# Side-chain substitutions in a nanobody designed against a STAS/SEC14 domain protein

The target is a STAS/SEC14 domain-containing protein from unclassified Deltaproteobacteria, possibly one domain of it.

Target sequence: MSEIVIDHSCKPIIFAKFTGPPEDQGILKYLDASDVDIARGEPYVLILEAMKLDTLSTTQRKLFASWIETNRLEIQRLCAGQAYVVPSVLQRMVIRSIFMLQPMPVAYKVFSTPKEAWEWCLERLEENNVTFEERIRTCPISA

Starting nanobody, numbered sequentially rather than by an antibody scheme: QVQLVESGGGLVQPGRSLRLSCAASGYSLAKPVNAWYRQAPGKQRELVASILVLGTELYADSVKGRFTISRDNGKNTVYLQMNSLKPEDTAVYYCNVLDSDYWGQGTQVTVSS

In silico complex, binder last:
Amino acid sequence: MSEIVIDHSCKPIIFAKFTGPPEDQGILKYLDASDVDIARGEPYVLILEAMKLDTLSTTQRKLFASWIETNRLEIQRLCAGQAYVVPSVLQRMVIRSIFMLQPMPVAYKVFSTPKEAWEWCLERLEENNVTFEERIRTCPISA
Amino acid sequence: QVQLVESGGGLVQPGRSLRLSCAASGYSLAKPVNAWYRQAPGKQRELVASILVLGTELYADSVKGRFTISRDNGKNTVYLQMNSLKPEDTAVYYCNVLDSDYWGQGTQVTVSS
């Protein structure tokens, strides 16, 4: 059974990871946590790592798109960027298919490693004048 | 002794409406993510609708615009309002509480002329 791990210890960077093929319950848990992040009302950036994203069914892709549609204005207001850590072109195509259904309203970028995603997220925070503690300049995520 | 009980299923003609209820005892439905799933004969169980903790509603594309999920915390009950029913909606419908992995027994919905 795939699990979703969500780490808020380095806010405003929020790190989420699907440890295997995403399943309905893990997707719902991720989307529920995303609601809470928006409701907090503080600027953030998100890193989502998903090595098996290509297993998403059409129904599952539409769950992500529906969530974006519902929360579009709040995402635009609060999110400084979204980074996706995925291993290959297949997962990038899944991301594109979701955004064809509902365009991501903020900057996003795809990376092969969590370190690259972390560095980009710091740039997004700085460009958007979001204050953060110096300790988060060092990515805590290893392999 | 947590129990989830679905009710409100039945046989209806295409185009009609039904309201399914999921009543809980021994557990609060206000805190967890609540979902409706359905399973047609010979098919895998599929997500139909969900209501997130803060009230966001999510729907499978096949039911969007026709079905509405809602929650009544006073009655500790989650509902699925199903309008404009089609034969393709024929299935056993289950309610689920995500964080506790509780499931009900299911209620049959049959849409047939």

All structures and outcomes here are computed predictions, with no laboratory measurement behind them.

## CDR2 and the surrounding loops

The first trial applies S50R and V53H to the starting design, which serves as the template until a variant improves on it. In the binder's CDR2, S50 rests against target L28, while V53 contacts target D32 and hydrogen-bonds to it through the backbone. With both substitutions, the binder likely ranks far below the template. No reliable complex is predicted. Arginine may be too long and charged for the space beside L28, but histidine also adds bulk, and their effects cannot be separated.

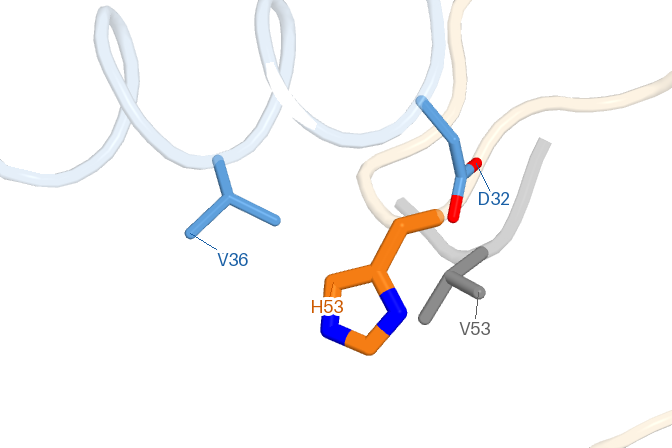
V53H beside target D32 and V36, with the old side chain in gray, the new one in orange and target residues in blue. Throughout, dashed lines are the polar contacts of just the one model drawn; the text goes by what most predictions agree on, which may be fewer bonds.

The second trial pairs L52F with L54K. Binder L52 lies against target L31 and D32, and binder L54 against target D35 and V36. With this pair, the binder is expected to bind much less tightly. F52 spreads over target L28, L31, D32 and D35, whereas K54 touches only A39 and forms no salt bridge with D35. Leaving D35 and V36 may be costly, or the ring may crowd its site despite touching more residues.

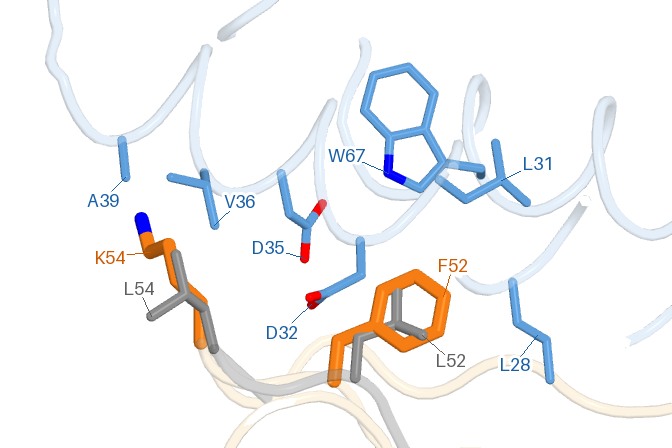
L52F and L54K with target L28, L31, D32, D35, V36, A39 and W67.

The third trial introduces V33L and Y59W. V33, in the binder's CDR1, meets target L28 and D32, and Y59 in CDR2 only grazes target L63. In this binder, the two substitutions are predicted to reduce binding sharply. The complex has no dependable geometry. Both side chains grow, and crowding at the more closely engaged position 33 is a plausible but unisolated cause.

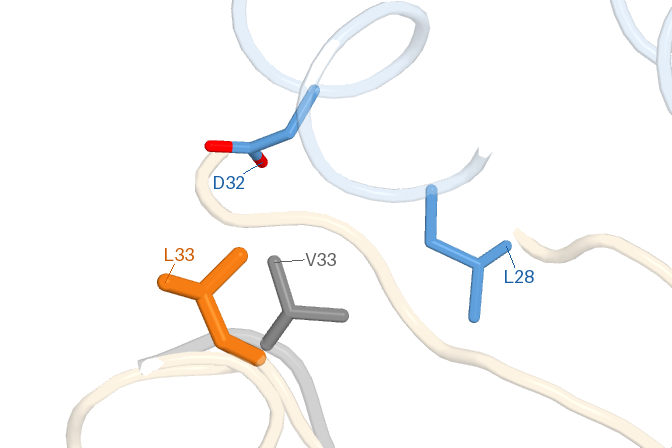
V33L next to target L28 and D32.

The fourth trial combines T56Y and D101Y. Binder T56 hydrogen-bonds to target D35, while D101 in CDR3 makes marginal contact with target Q25. The computed call is much worse, and the binder's placement becomes uncertain. Tyrosine keeps a hydroxyl but holds it much farther from the backbone than threonine does, which could break the bond to D35. The second tyrosine may also contribute.

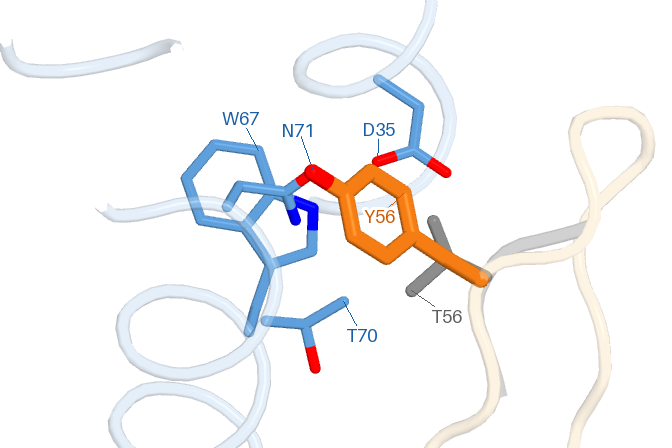
T56Y, superposed on the template's pose, with target D35, W67, T70 and N71.

The fifth trial makes a single CDR2 substitution, L58N, where the leucine packs against target L31 and W67. The prediction is a much worse binder, with no well-defined bound arrangement. Asparagine is close to leucine in size but polar, so the likely cause is the loss of hydrophobic packing against the target's leucine and tryptophan.

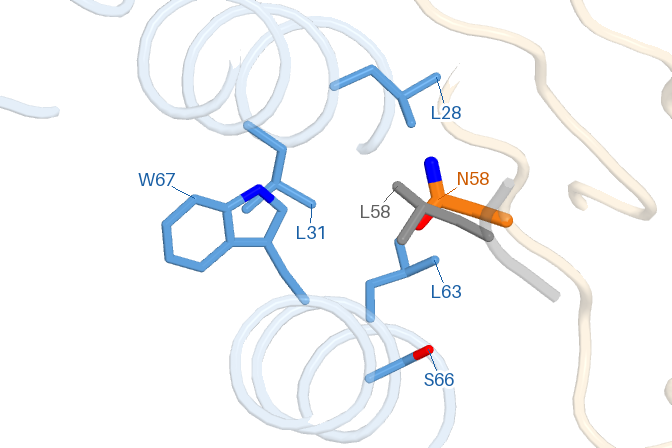
L58N among target L28, L31, L63, S66 and W67.

The sixth trial joins L52T and T56N, replacing the binder leucine on target L31 and D32 and the threonine bonded to target D35. With these substitutions, the binder likely ranks well below the template. No trustworthy pose emerges. Threonine offers less nonpolar surface at 52, and asparagine repositions the hydrogen-bonding group at 56, so either could be responsible.

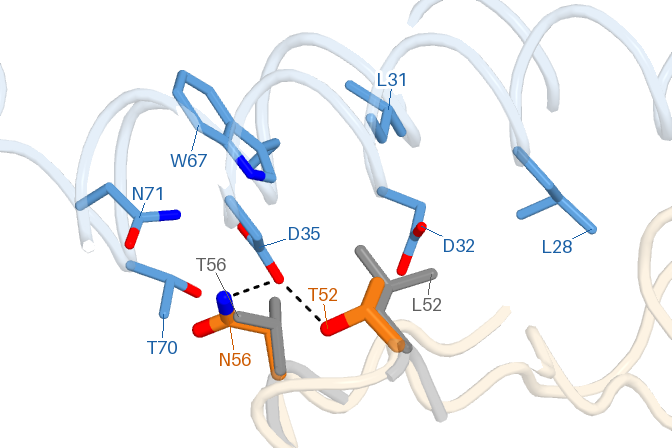
L52T and T56N with target L28, L31, D32, D35, W67, T70 and N71.

## CDR3 and the CDR2 packing surface

The seventh trial tests L58H with L98R. Binder L58 covers target L31 and W67, and L98 in CDR3 sits against target Q25, L28 and K29. The binder is expected to bind far less tightly, and its orientation is unresolved. Both sites exchange leucine for a more polar residue, and arginine would also bring positive charge close to target K29.

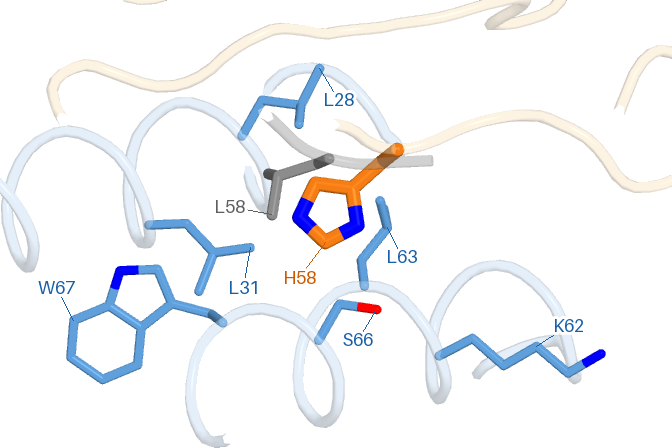
L58H with target L28, L31, K62, L63, S66 and W67.

The eighth trial is N96Q, at a CDR3 residue that only brushes target Q25. In this binder, the substitution is predicted to leave binding about the same, and the template is retained. Q96 touches Q25 just as lightly. Lengthening the side chain while keeping its amide apparently neither adds a useful interaction nor causes a clash.

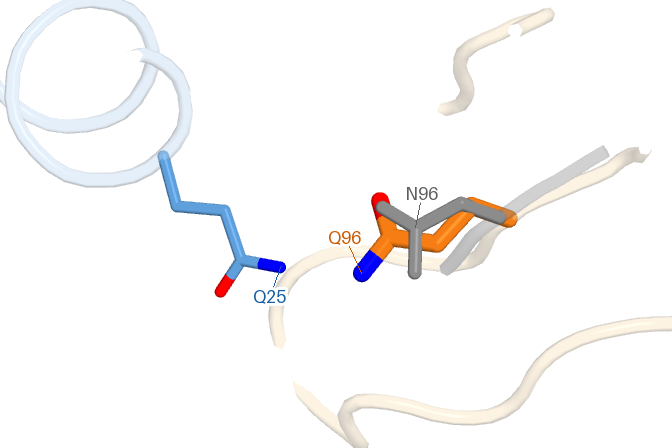
N96Q beside target Q25.

The ninth trial combines L52G and L98H. Binder L52 contacts target L31 and D32, and binder L98 contacts target Q25, L28 and K29. The predicted call is far worse. The binder finds no convincing position on the target. Glycine removes one side chain entirely and histidine replaces the other with a polar ring, probably weakening nonpolar packing in two loops at once.

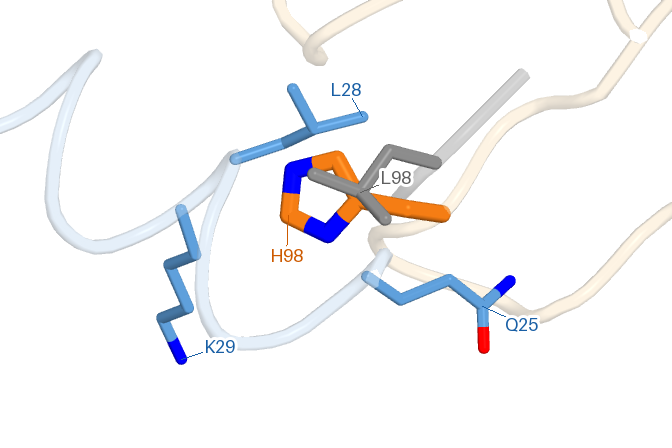
L98H with target Q25, L28 and K29.

The tenth trial makes L54F alone, altering the binder residue that lies over target D35 and V36. The result is a much worse binder by prediction. F54 keeps V36 and reaches A39, but leaves D35. Elsewhere, binder L52 picks up target D35 and binder T56 picks up target T70, while framework Y37 loses its packing against target D24. The ring may shift the binder's seating. Like lysine earlier, it trades D35 for A39, suggesting that extra reach here is unhelpful.

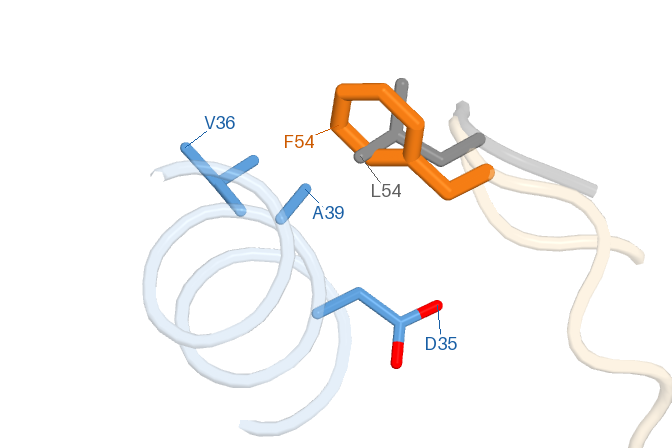
L54F with target D35, V36 and A39.

The eleventh trial pairs L52H, at the binder's contact with target L31 and D32, with N96T, at its faint contact with target Q25. With the pair, the binder likely ranks far beneath the template. Its binding mode cannot be assigned reliably. A polar ring against L31 is the more obvious suspect, although tolerance of glutamine at 96 does not establish tolerance of threonine.

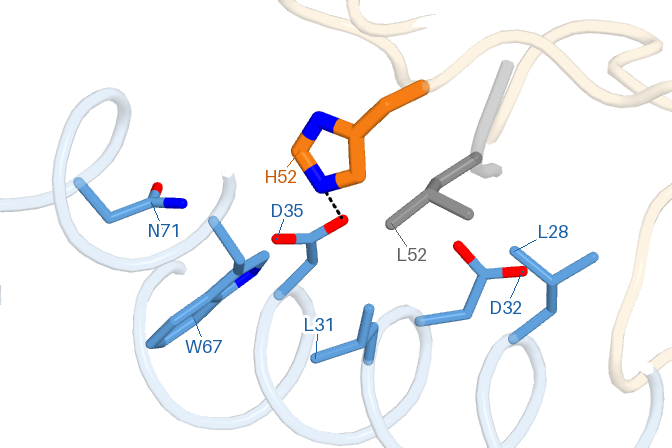
L52H with target L28, L31, D32, D35, W67 and N71.

The twelfth trial introduces S50L and E57N in CDR2. Binder S50 abuts target L28, and binder E57 scarcely reaches target T70. The binder is expected to bind much less tightly, with no credible complex modelled. Leucine should suit L28 chemically, so its appearance alongside arginine among the unfavorable variants hints at limited room at 50. Neither is tested alone, however.

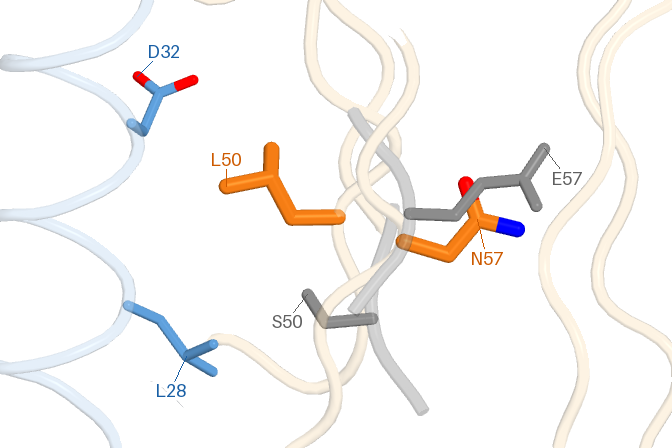
S50L and E57N with target L28 and D32.

## Contacts along the target's Q25–D32 stretch

The thirteenth trial makes L98I and D101N, both in CDR3. Binder L98 packs against target Q25, L28 and K29, while binder D101 lies at the fringe of Q25. In this binder, the pair is predicted to boost binding, and the variant becomes the template. I98 keeps all three contacts and adds a backbone hydrogen bond to Q25. N101 remains marginal, and binder Y37 gains a hydrogen bond to target D24. Isoleucine's branching near the backbone may settle the loop, and removing a negative charge may help near the acidic D24, but neither substitution can take sole credit.

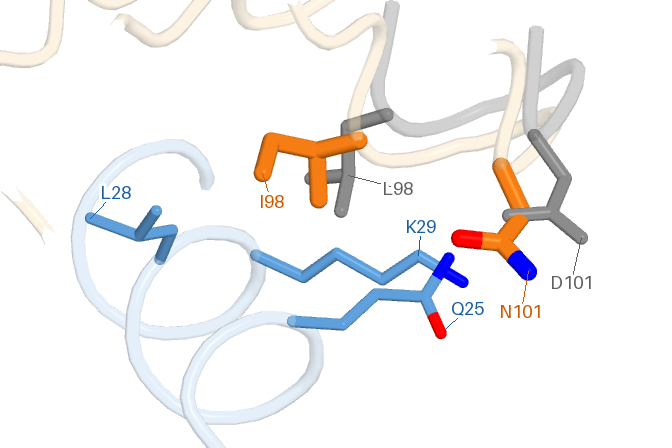
L98I and D101N with target Q25, L28 and K29.

The fourteenth trial applies L52R and I98F to this new template. Binder L52 rests on target L31 and D32, and binder I98 has its backbone bond to target Q25 and its packing with Q25, L28 and K29. The computed call is much worse. No pose is dependable, so there is no evidence that arginine pairs with the nearby aspartates. Charge against L31 and aromatic bulk at 98 are both possible causes.

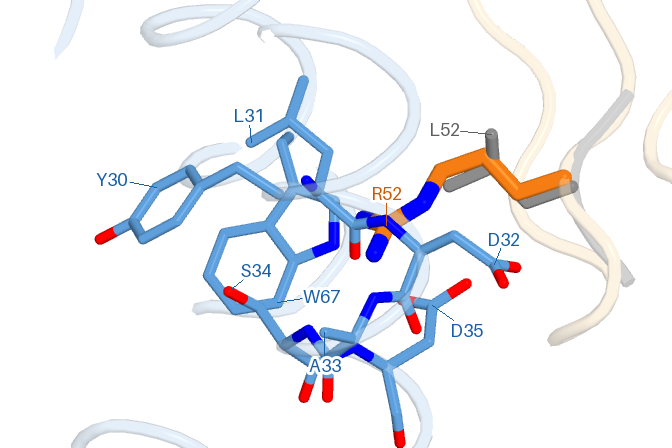
L52R, superposed on the template's pose, with target Y30, L31, D32, A33, S34, D35 and W67.

The fifteenth trial changes only the binder leucine facing target L31 and D32, through L52N. The prediction is a far worse binder, whose position on the target is indeterminate. This isolates the importance of position 52. Together with the earlier variants, including the nonpolar but larger phenylalanine, it suggests that the site needs both leucine's hydrophobicity and its shape.

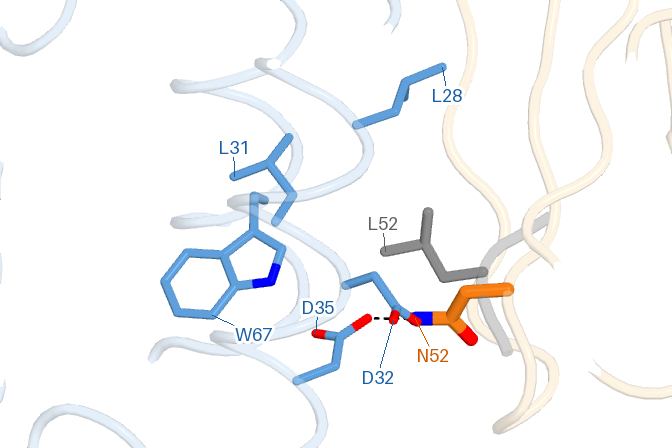
L52N with target L28, L31, D32, D35 and W67.

The sixteenth trial is I98M, replacing the binder isoleucine that contacts target Q25, L28 and K29 and forms a backbone bond with Q25. With I98M, the binder likely ranks far below the template. Methionine still touches Q25 and L28 but loses K29 and the backbone bond, and binder Y37 loses its bond to target D24. Hydrophobicity alone thus seems insufficient, and a compact, branched side chain probably holds CDR3 in place better than a flexible one.

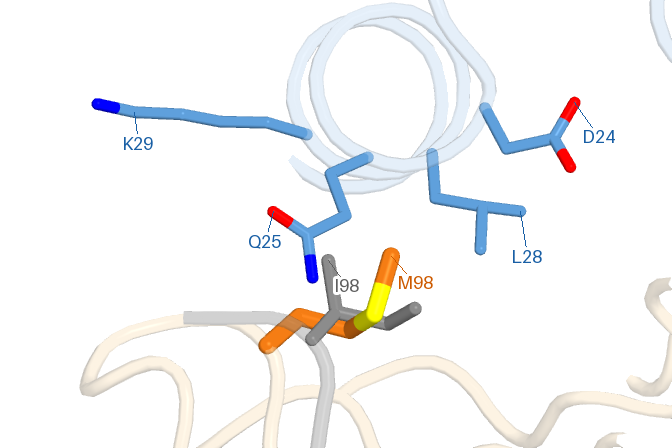
I98M with target D24, Q25, L28 and K29.

## The CDR2 turn at target D32 and D35

The seventeenth trial makes V53G. Binder V53 both packs against target D32 and hydrogen-bonds to it through the backbone. With V53G, the binder is expected to bind more tightly, and this variant becomes the template. G53 gives up the packing but preserves the hydrogen bond, suggesting that the backbone supplies the useful interaction. Glycine may relax the turn or remove nonpolar bulk from beside the carboxylate, a reading consistent with the earlier histidine variant.

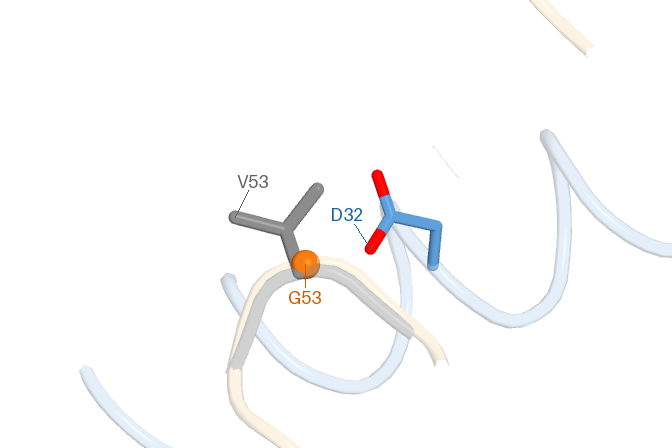
V53G beside target D32.

The eighteenth trial combines V33A and L54A. In the current template, binder V33 touches target D32, and binder L54 touches target D35 and V36. In this binder, the two substitutions are predicted to strengthen binding, and both are carried forward. Binder A33 retains D32, while A54 releases V36, keeps D35 and gains a backbone hydrogen bond to it. Binder L52 also reaches D35, and binder Y37 gains packing with target D24 and a hydrogen bond to Q25. Smaller side chains may let the loops approach more closely, which fits the poor results with larger residues at both positions, though the individual contributions are unknown.

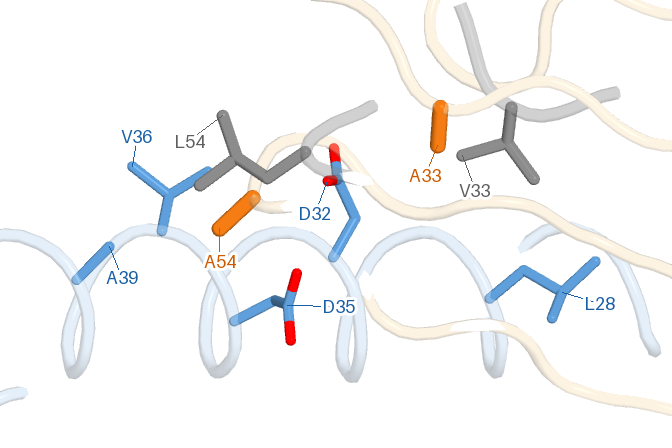
L54A and V33A with target L28, D32, D35, V36 and A39.

## The interface as a whole

The best design carries V33A, V53G, L54A, L98I and D101N. It is predicted to bind far better than the starting nanobody, and its interface is modelled with confidence.

Final sequence: QVQLVESGGGLVQPGRSLRLSCAASGYSLAKPANAWYRQAPGKQRELVASILGAGTELYADSVKGRFTISRDNGKNTVYLQMNSLKPEDTAVYYCNVIDSNYWGQGTQVTVSS

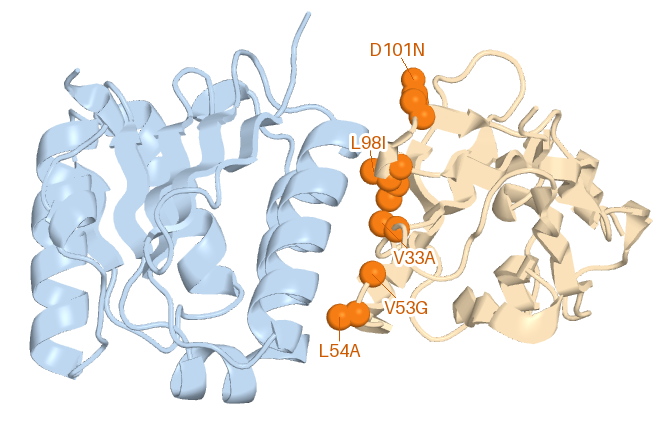
The final complex, with the target in pale blue, the binder in pale orange and the side chains that differ from the start as orange spheres.

The predictions favor a binder that lays medium-sized, branched hydrophobic residues against the target's helices. Binder L52 covers target L31, D32 and D35, L58 covers S66 and W67, and I98 covers Q25, L28 and K29. Single substitutions support the importance of all three. Framework L47 adds packing against target L28 and L63, although it is never varied.

Around target D32 and D35, the predictions favor small side chains and accessible backbone: alanine at binder positions 33 and 54, glycine at 53 and, less certainly, serine at 50 beside target L28. The binder's G53 backbone bonds to D32, and the backbones of A54, G55 and T56 bond to D35. T56 also hydrogen-bonds through its side chain, reaching target D35 and N71, and packs against W67 and T70.

Polar groups complete the modelled edges. Binder Y37, N96 and N101 hydrogen-bond to target Q25, while binder D61 and D99 form salt bridges with target K62 and K29, respectively. The predictions disfavor polar replacements at binder 52 and 58, methionine at 98 and an aromatic ring at 54. Paired substitutions further caution against bulk at 33, 50, 53 and 56, against rings at 52 and 98, and against placing long basic side chains in CDR2 merely because the target's aspartates are near.